Engineer: What surface does this nanobody cover on its target, a HicA family toxin from Candidatus Daviesbacteria?

Target: MPKIYTPKQVLSKFKKLGFVEDRQSGSHKILFHPQTQARAVIPVHIKELPKGTFAAILRESKITKKEFERV

Starting binder: EVQLVESGGGTVQPGGSLRLSCEVSGTDDEILAMGWDRQAPGKQRELVATIPVYISINYADSVKGRFAISRDKDKNTVYLEMNNLKPEDTAVYYCDVILYDPEDDEAYMSWGQGTQVTVSS

Computed backbone of the complex, before any changes:
């Protein structure tokens, strides 16, 4: 079942997956996983993430949807 | 304060084996991942293996099939079984941990002082 996530929800889940906030770059927050060096770039000035944008976040960060939903 | 205590390093001949251990103590914060990095002389620190709680285990390509990471969550201890060791595995090996601070809703990293592994040819 597709679910729509907010930037706040995605940020919180990535932190519980072990991603650490690097800094905010304009309209985006940049997180990275300190052990794997994977990066997540999350837009924060929108109310809801479009599904394509959410899929791109997961792909760039190398997090599967199953892993994301565990937290 | 978070403390990481590493053990098991040493000197071995090529083809030998070592088992590294690291115990995390001094915190009630949730452990999100444990892992091992290494730094050889004149080289940058590089990932060896990580065992995250919610993400798949990951290995550097150079150690796949030879090294195995495992965890004993009852003791907050991570292990690295190193087999078929090669001279290029010579490095200081660092234990690291990612923890979750629920008060600040932040993940953070801590790491140990390192243990020397030397594979002499």

Analyst: It spans the target's helical K15 to L17, the adjoining G18, a loop carrying P34 and Q35, and a stretch from I63 to V71. Numbering is sequential along each chain, rather than by an antibody scheme. Every structure and change in binding here is computed, not measured.

Engineer: The first trial is Y54F+D96Q+A107Y. Binder Y54 in CDR2 rests on target R70 and V71, with a backbone hydrogen bond to R70. In CDR3, D96 hydrogen-bonds to target Q35 and A107 lies against target G18. Is affinity likely to rise or fall?

Analyst: It is predicted to fall sharply, and no reliable pose emerges. Tyrosine may not fit where alanine meets the target's glycine, but the replacements cannot be judged separately.

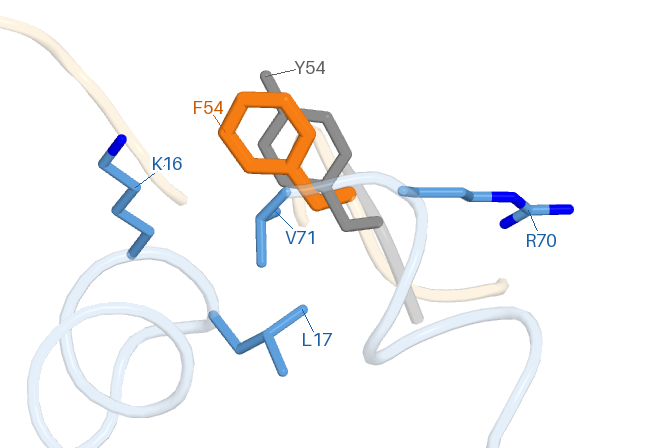
Y54F beside target K16, L17, R70 and V71, with the old side chain gray, the new one orange and target residues blue. Throughout, dashed lines are the polar contacts of just the one model drawn; the text counts only contacts that most of the models share.

Engineer: D105E lengthens a CDR3 acid that grazes target S12 and K15. Gain, loss or no change?

Analyst: A predicted gain, making this the best design so far. E105 only brushes target K15, but binder E106 now packs against that lysine as well as forming a salt bridge with it. The benefit may come through this neighbor.

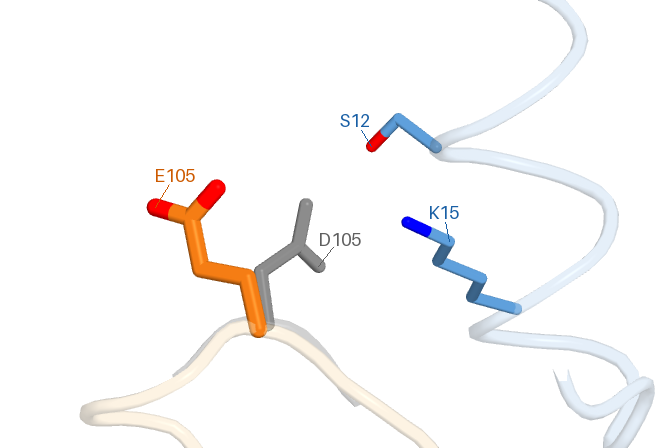
D105E with target S12 and K15.

Engineer: Binder I55 in CDR2 sits against target L17 and I63. After I55L, is binding more or less avid?

Analyst: Less avid, the prediction suggests, so it is dropped. Leucine keeps those contacts and reaches target E67, but binder S56 loses its backbone hydrogen bond to E67, and Y54 stops packing on target R70. The different branching may shift the loop.

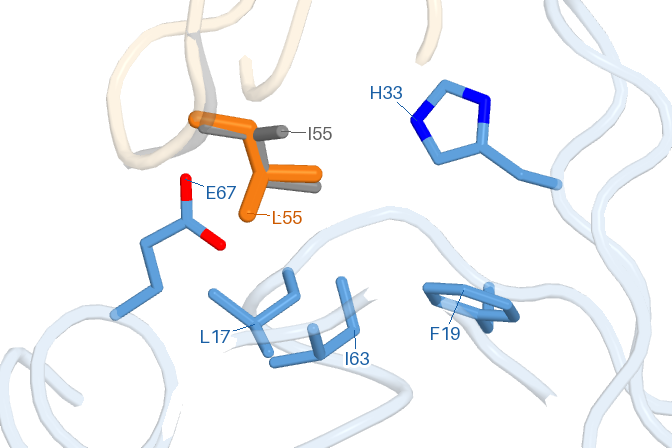
I55L with target L17, F19, H33, I63 and E67.

Engineer: In P52R+D96N, the CDR2 proline has no steady contact, and the aspartate bonds to target Q35. How is affinity likely to respond?

Analyst: It probably holds, by prediction, and the pair is not adopted. R52 meets target H33, while N96 keeps the Q35 bond. That glutamine gains a backbone hydrogen bond from binder M34 and packing from M109, but loses its bond to T50. Binder I55 also reaches target E67. The exchanges may roughly cancel.

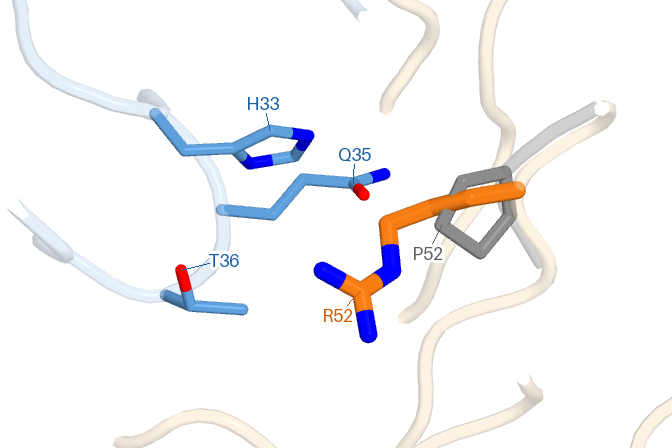
P52R with target H33, Q35 and T36.

Engineer: I98W+A107F alters CDR3, where I98 lies across target G18, P34 and Q35, and A107 also touches G18. Gain, loss or neither?

Analyst: A large predicted loss, with no dependable placement of the binder. Glycine lets a partner approach the backbone closely, so these aromatic rings may hold the surfaces apart.

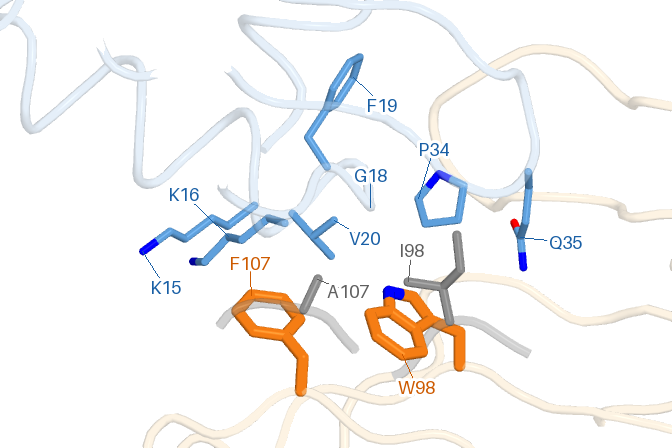
I98W+A107F with target K15, G18, P34, Q35 and nearby residues.

Engineer: I98T+A107W changes the same residues over target G18, shrinking one and enlarging the other. More avid or less?

Analyst: Far less, as modelled, and again the pose is uncertain. Every variant with an aromatic at binder 107 has failed, suggesting limited room, though each carries other replacements. Threonine may also give up useful hydrophobic packing.

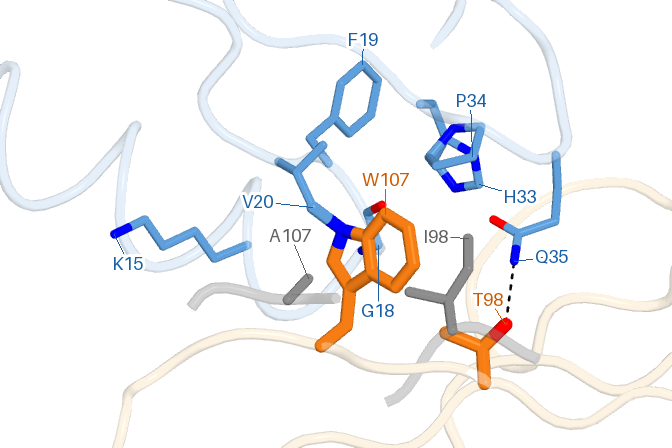
I98T+A107W with target G18, H33, P34, Q35 and nearby residues.

Engineer: For D96T+E105F, binder D96 bonds to target Q35 and E105 skims target K15. Should affinity go up or down?

Analyst: Down, in the prediction, so neither is kept. T96 retains the bond and F105 still skims the lysine, so the contacts do not explain it. Removing negative charge near a lysine-rich helix might contribute.

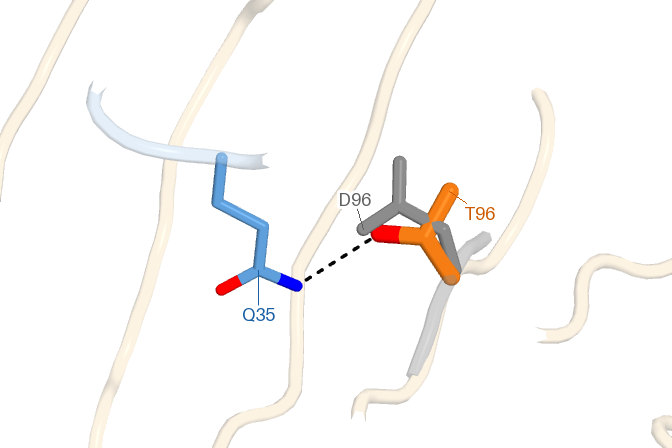
D96T with target Q35.

Engineer: Take P52R+I55L+D96N. Binder P52 makes no lasting contact, I55 touches target L17 and I63, and D96 bonds to target Q35. Gain, loss or no change?

Analyst: A computed gain, and all three join E105 in the best design so far. L55 adds target E67, N96 keeps its bond, and R52 lightly touches target H33, Q35 and T36. Binder M34 and M109 engage Q35, while T50 loses its bond there, L32 leaves target G18 and Y54 stops packing on target R70. Leucine hurts alone and the other pair is neutral, so the benefit seems to depend on the combination.

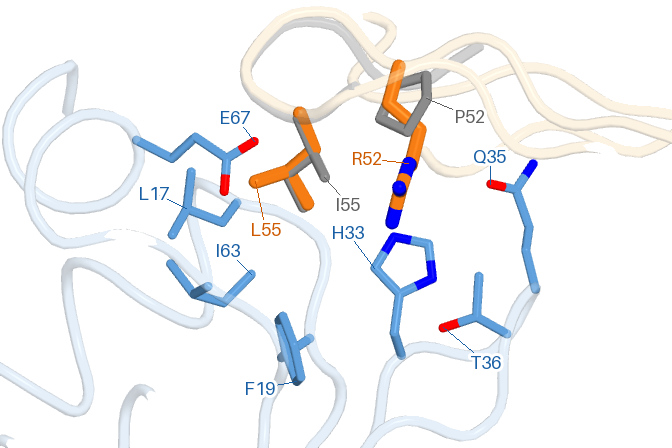
I55L and P52R with target L17, H33, Q35, I63, E67 and nearby residues.

Engineer: In L32F+E106W, the CDR1 leucine leans on target K16. The glutamate packs and forms a salt bridge with target K15, though it is near the like-charged target E21. Does binding tighten or weaken?

Analyst: It is expected to weaken greatly, leaving no trustworthy pose. Losing the salt bridge may outweigh any relief of repulsion, or either ring may be too bulky.

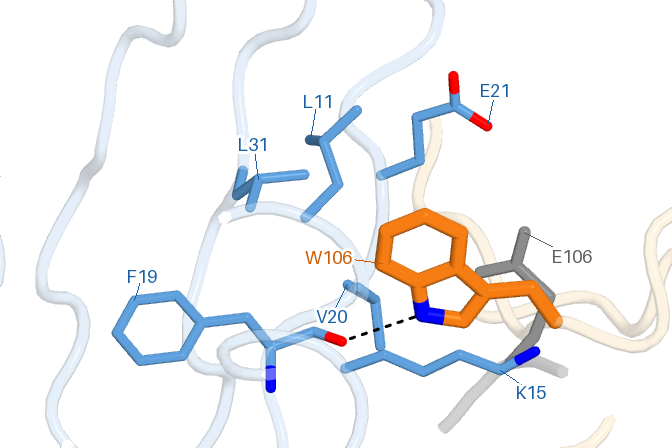
E106W with target K15, E21 and nearby residues.

Engineer: What is likely for affinity with A33S+Y54L+L55G? Binder A33 in CDR1 grazes target Q35. Y54 packs on target L17 and V71 and bonds to R70 through the backbone, and L55 covers target L17, I63 and E67.

Analyst: A steep predicted drop. L54 only brushes its neighbors, G55 has no stable contact, and binder M34 loses its bond to target Q35. S33 does bond to Q35, binder R52 forms a salt bridge with target E67, and I98 meets target H33. These additions apparently cannot replace the hydrophobic packing.

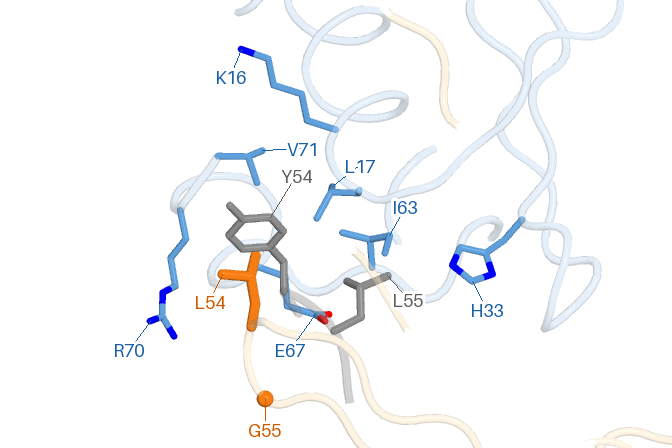
Y54L and L55G with target L17, I63, E67, R70, V71 and nearby residues.

Engineer: With M34T+Y100D, binder M34 has a backbone bond to target Q35, and Y100 in CDR3 lies along target K15 and K16. Gain, loss or neither?

Analyst: A heavy computed loss, without a convincing pose. Aspartate suits lysine's charge but cannot cover its hydrocarbon stem as a ring does. That could matter, as could disturbing the binder's fold at M34, a usually inward-facing position.

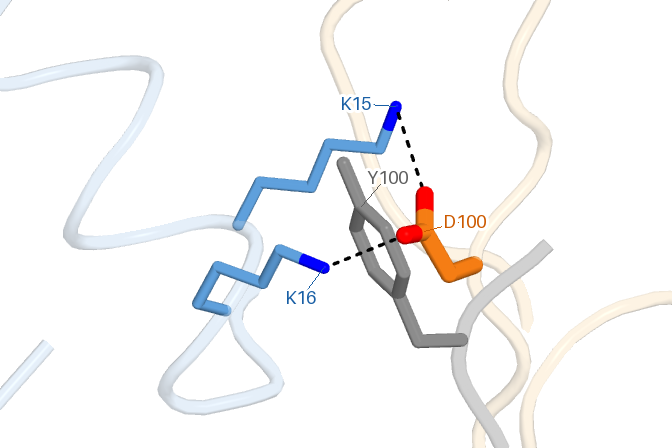
Y100D with target K15 and K16.

Engineer: L55R+I98L replaces binder residues packed on target L17, I63 and E67, and on target G18, P34 and Q35, respectively. More avid or less?

Analyst: Much less, by prediction, and the binder sits differently. R55 finds no steady partner, while L98 lands on target A56 and R59. Charge may be unwelcome on the hydrophobic patch, though the change at binder 98 could also be responsible.

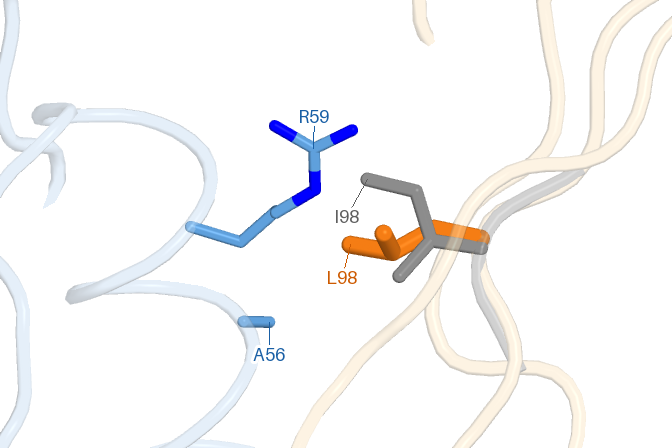
I98L with target A56 and R59, the earlier binder overlaid on the variant's pose.

Engineer: In A33P+S56M, binder A33 has only glancing contact with target Q35, as does S56 of CDR2 with target E67. Is affinity likely to improve or decline?

Analyst: It is predicted to decline greatly, and the pose is unresolved. Such light contacts explain little. Proline may distort the backbone beside binder M34, or methionine may crowd the target helix.

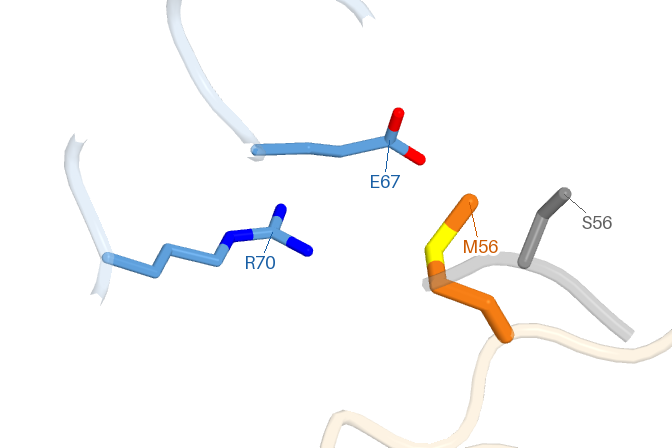
S56M with target E67 and R70, the variant overlaid on the earlier design's pose.

Engineer: M109H changes a CDR3 residue lying against target P34 and Q35. Gain, loss or no change?

Analyst: A predicted loss, so methionine stays. Histidine keeps P34 but lets go of Q35. Binder M34 also loses its Q35 bond, although T50 regains one and I98 reaches target H33. Flexible methionine probably follows this loop better than a rigid, polar ring.

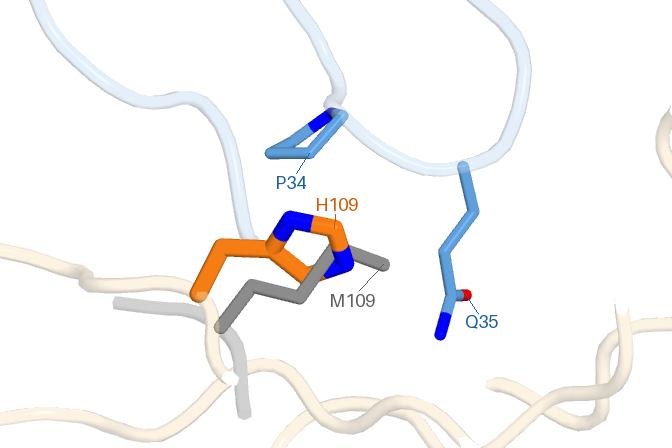
M109H with target P34 and Q35.

Engineer: For Y54I+N96L, the tyrosine contacts target L17, V71 and R70, and the asparagine bonds to target Q35. Does the binder hold more or less avidly?

Analyst: Far less avidly, it is predicted, with no credible pose. Leucine's side chain cannot hydrogen-bond to glutamine, and isoleucine lacks tyrosine's broad face. Either could account for it.

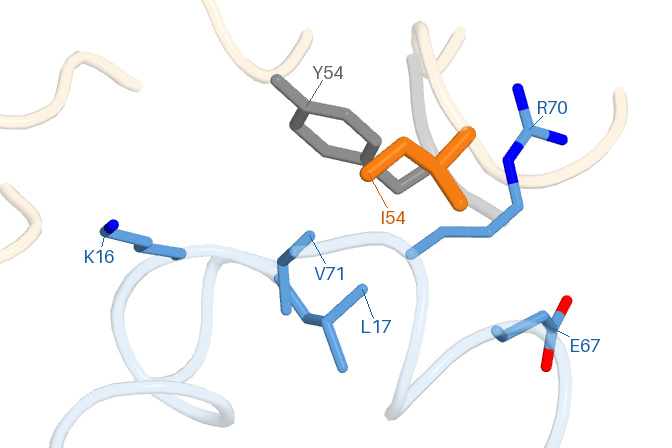
Y54I with target K16, L17, E67, R70 and V71.

Engineer: I57T+N58K is in CDR2, where I57 has no regular contact and N58 just reaches target T36. Is affinity likely to be gained or lost?

Analyst: Gained, in the prediction, and both are kept. T57 still has no steady contact and K58 only grazes T36. Binder framework residue L47 now packs on target Q35, T50 trades packing on Q35 for a hydrogen bond, and M34 loses its bond there. The effect looks indirect, and neither replacement can be credited alone.

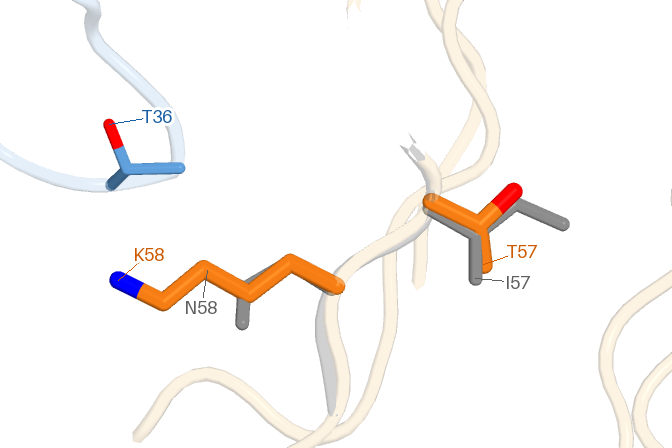
I57T+N58K with target T36.

Engineer: Which design comes out best overall?

Analyst: This one, carrying P52R+I55L+I57T+N58K+D96N+D105E. It is predicted to bind far better than the start, with a confidently modelled interface.

Final binder: EVQLVESGGGTVQPGGSLRLSCEVSGTDDEILAMGWDRQAPGKQRELVATIRVYLSTKYADSVKGRFAISRDKDKNTVYLEMNNLKPEDTAVYYCNVILYDPEDEEAYMSWGQGTQVTVSS

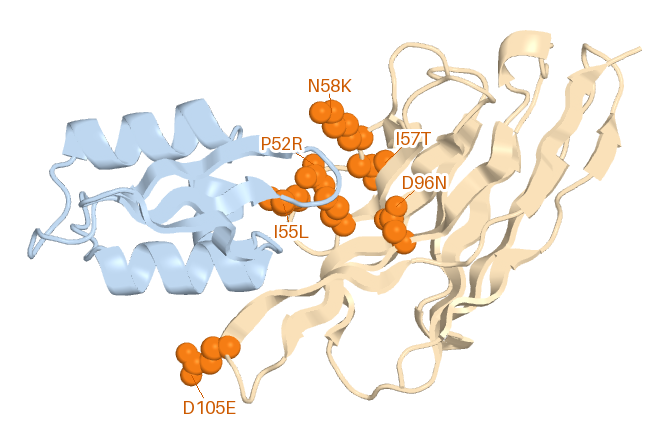
The whole final complex, with the target pale blue, the binder pale orange and side chains that differ from the start as orange spheres.

Engineer: What does this target want from a binder?

Analyst: The predictions favor hydrophobic cover for target L17, I63 and V71, supplied by binder Y54 and L55, with the leucine helping only alongside R52 and N96. Backbone hydrogen bonds from binder Y54 and S56 reach target R70 and E67.

Target Q35 suits polar partners at binder 50 and 96, with L47, I98 and flexible M109 packing around its loop. Target G18 appears to suit the close fit of binder I98 and small A107. At target K15 and K16, the predictions favor binder L32 and Y100 along the lysine stems, E106 for the salt bridge, and glutamate over aspartate at 105.

They argue against aromatic bulk over target G18, glycine or arginine at binder 55, and removing the Y54 or Y100 rings, the E106 charge or the polar group at 96. These warnings rest on combined replacements, so individual blame remains uncertain.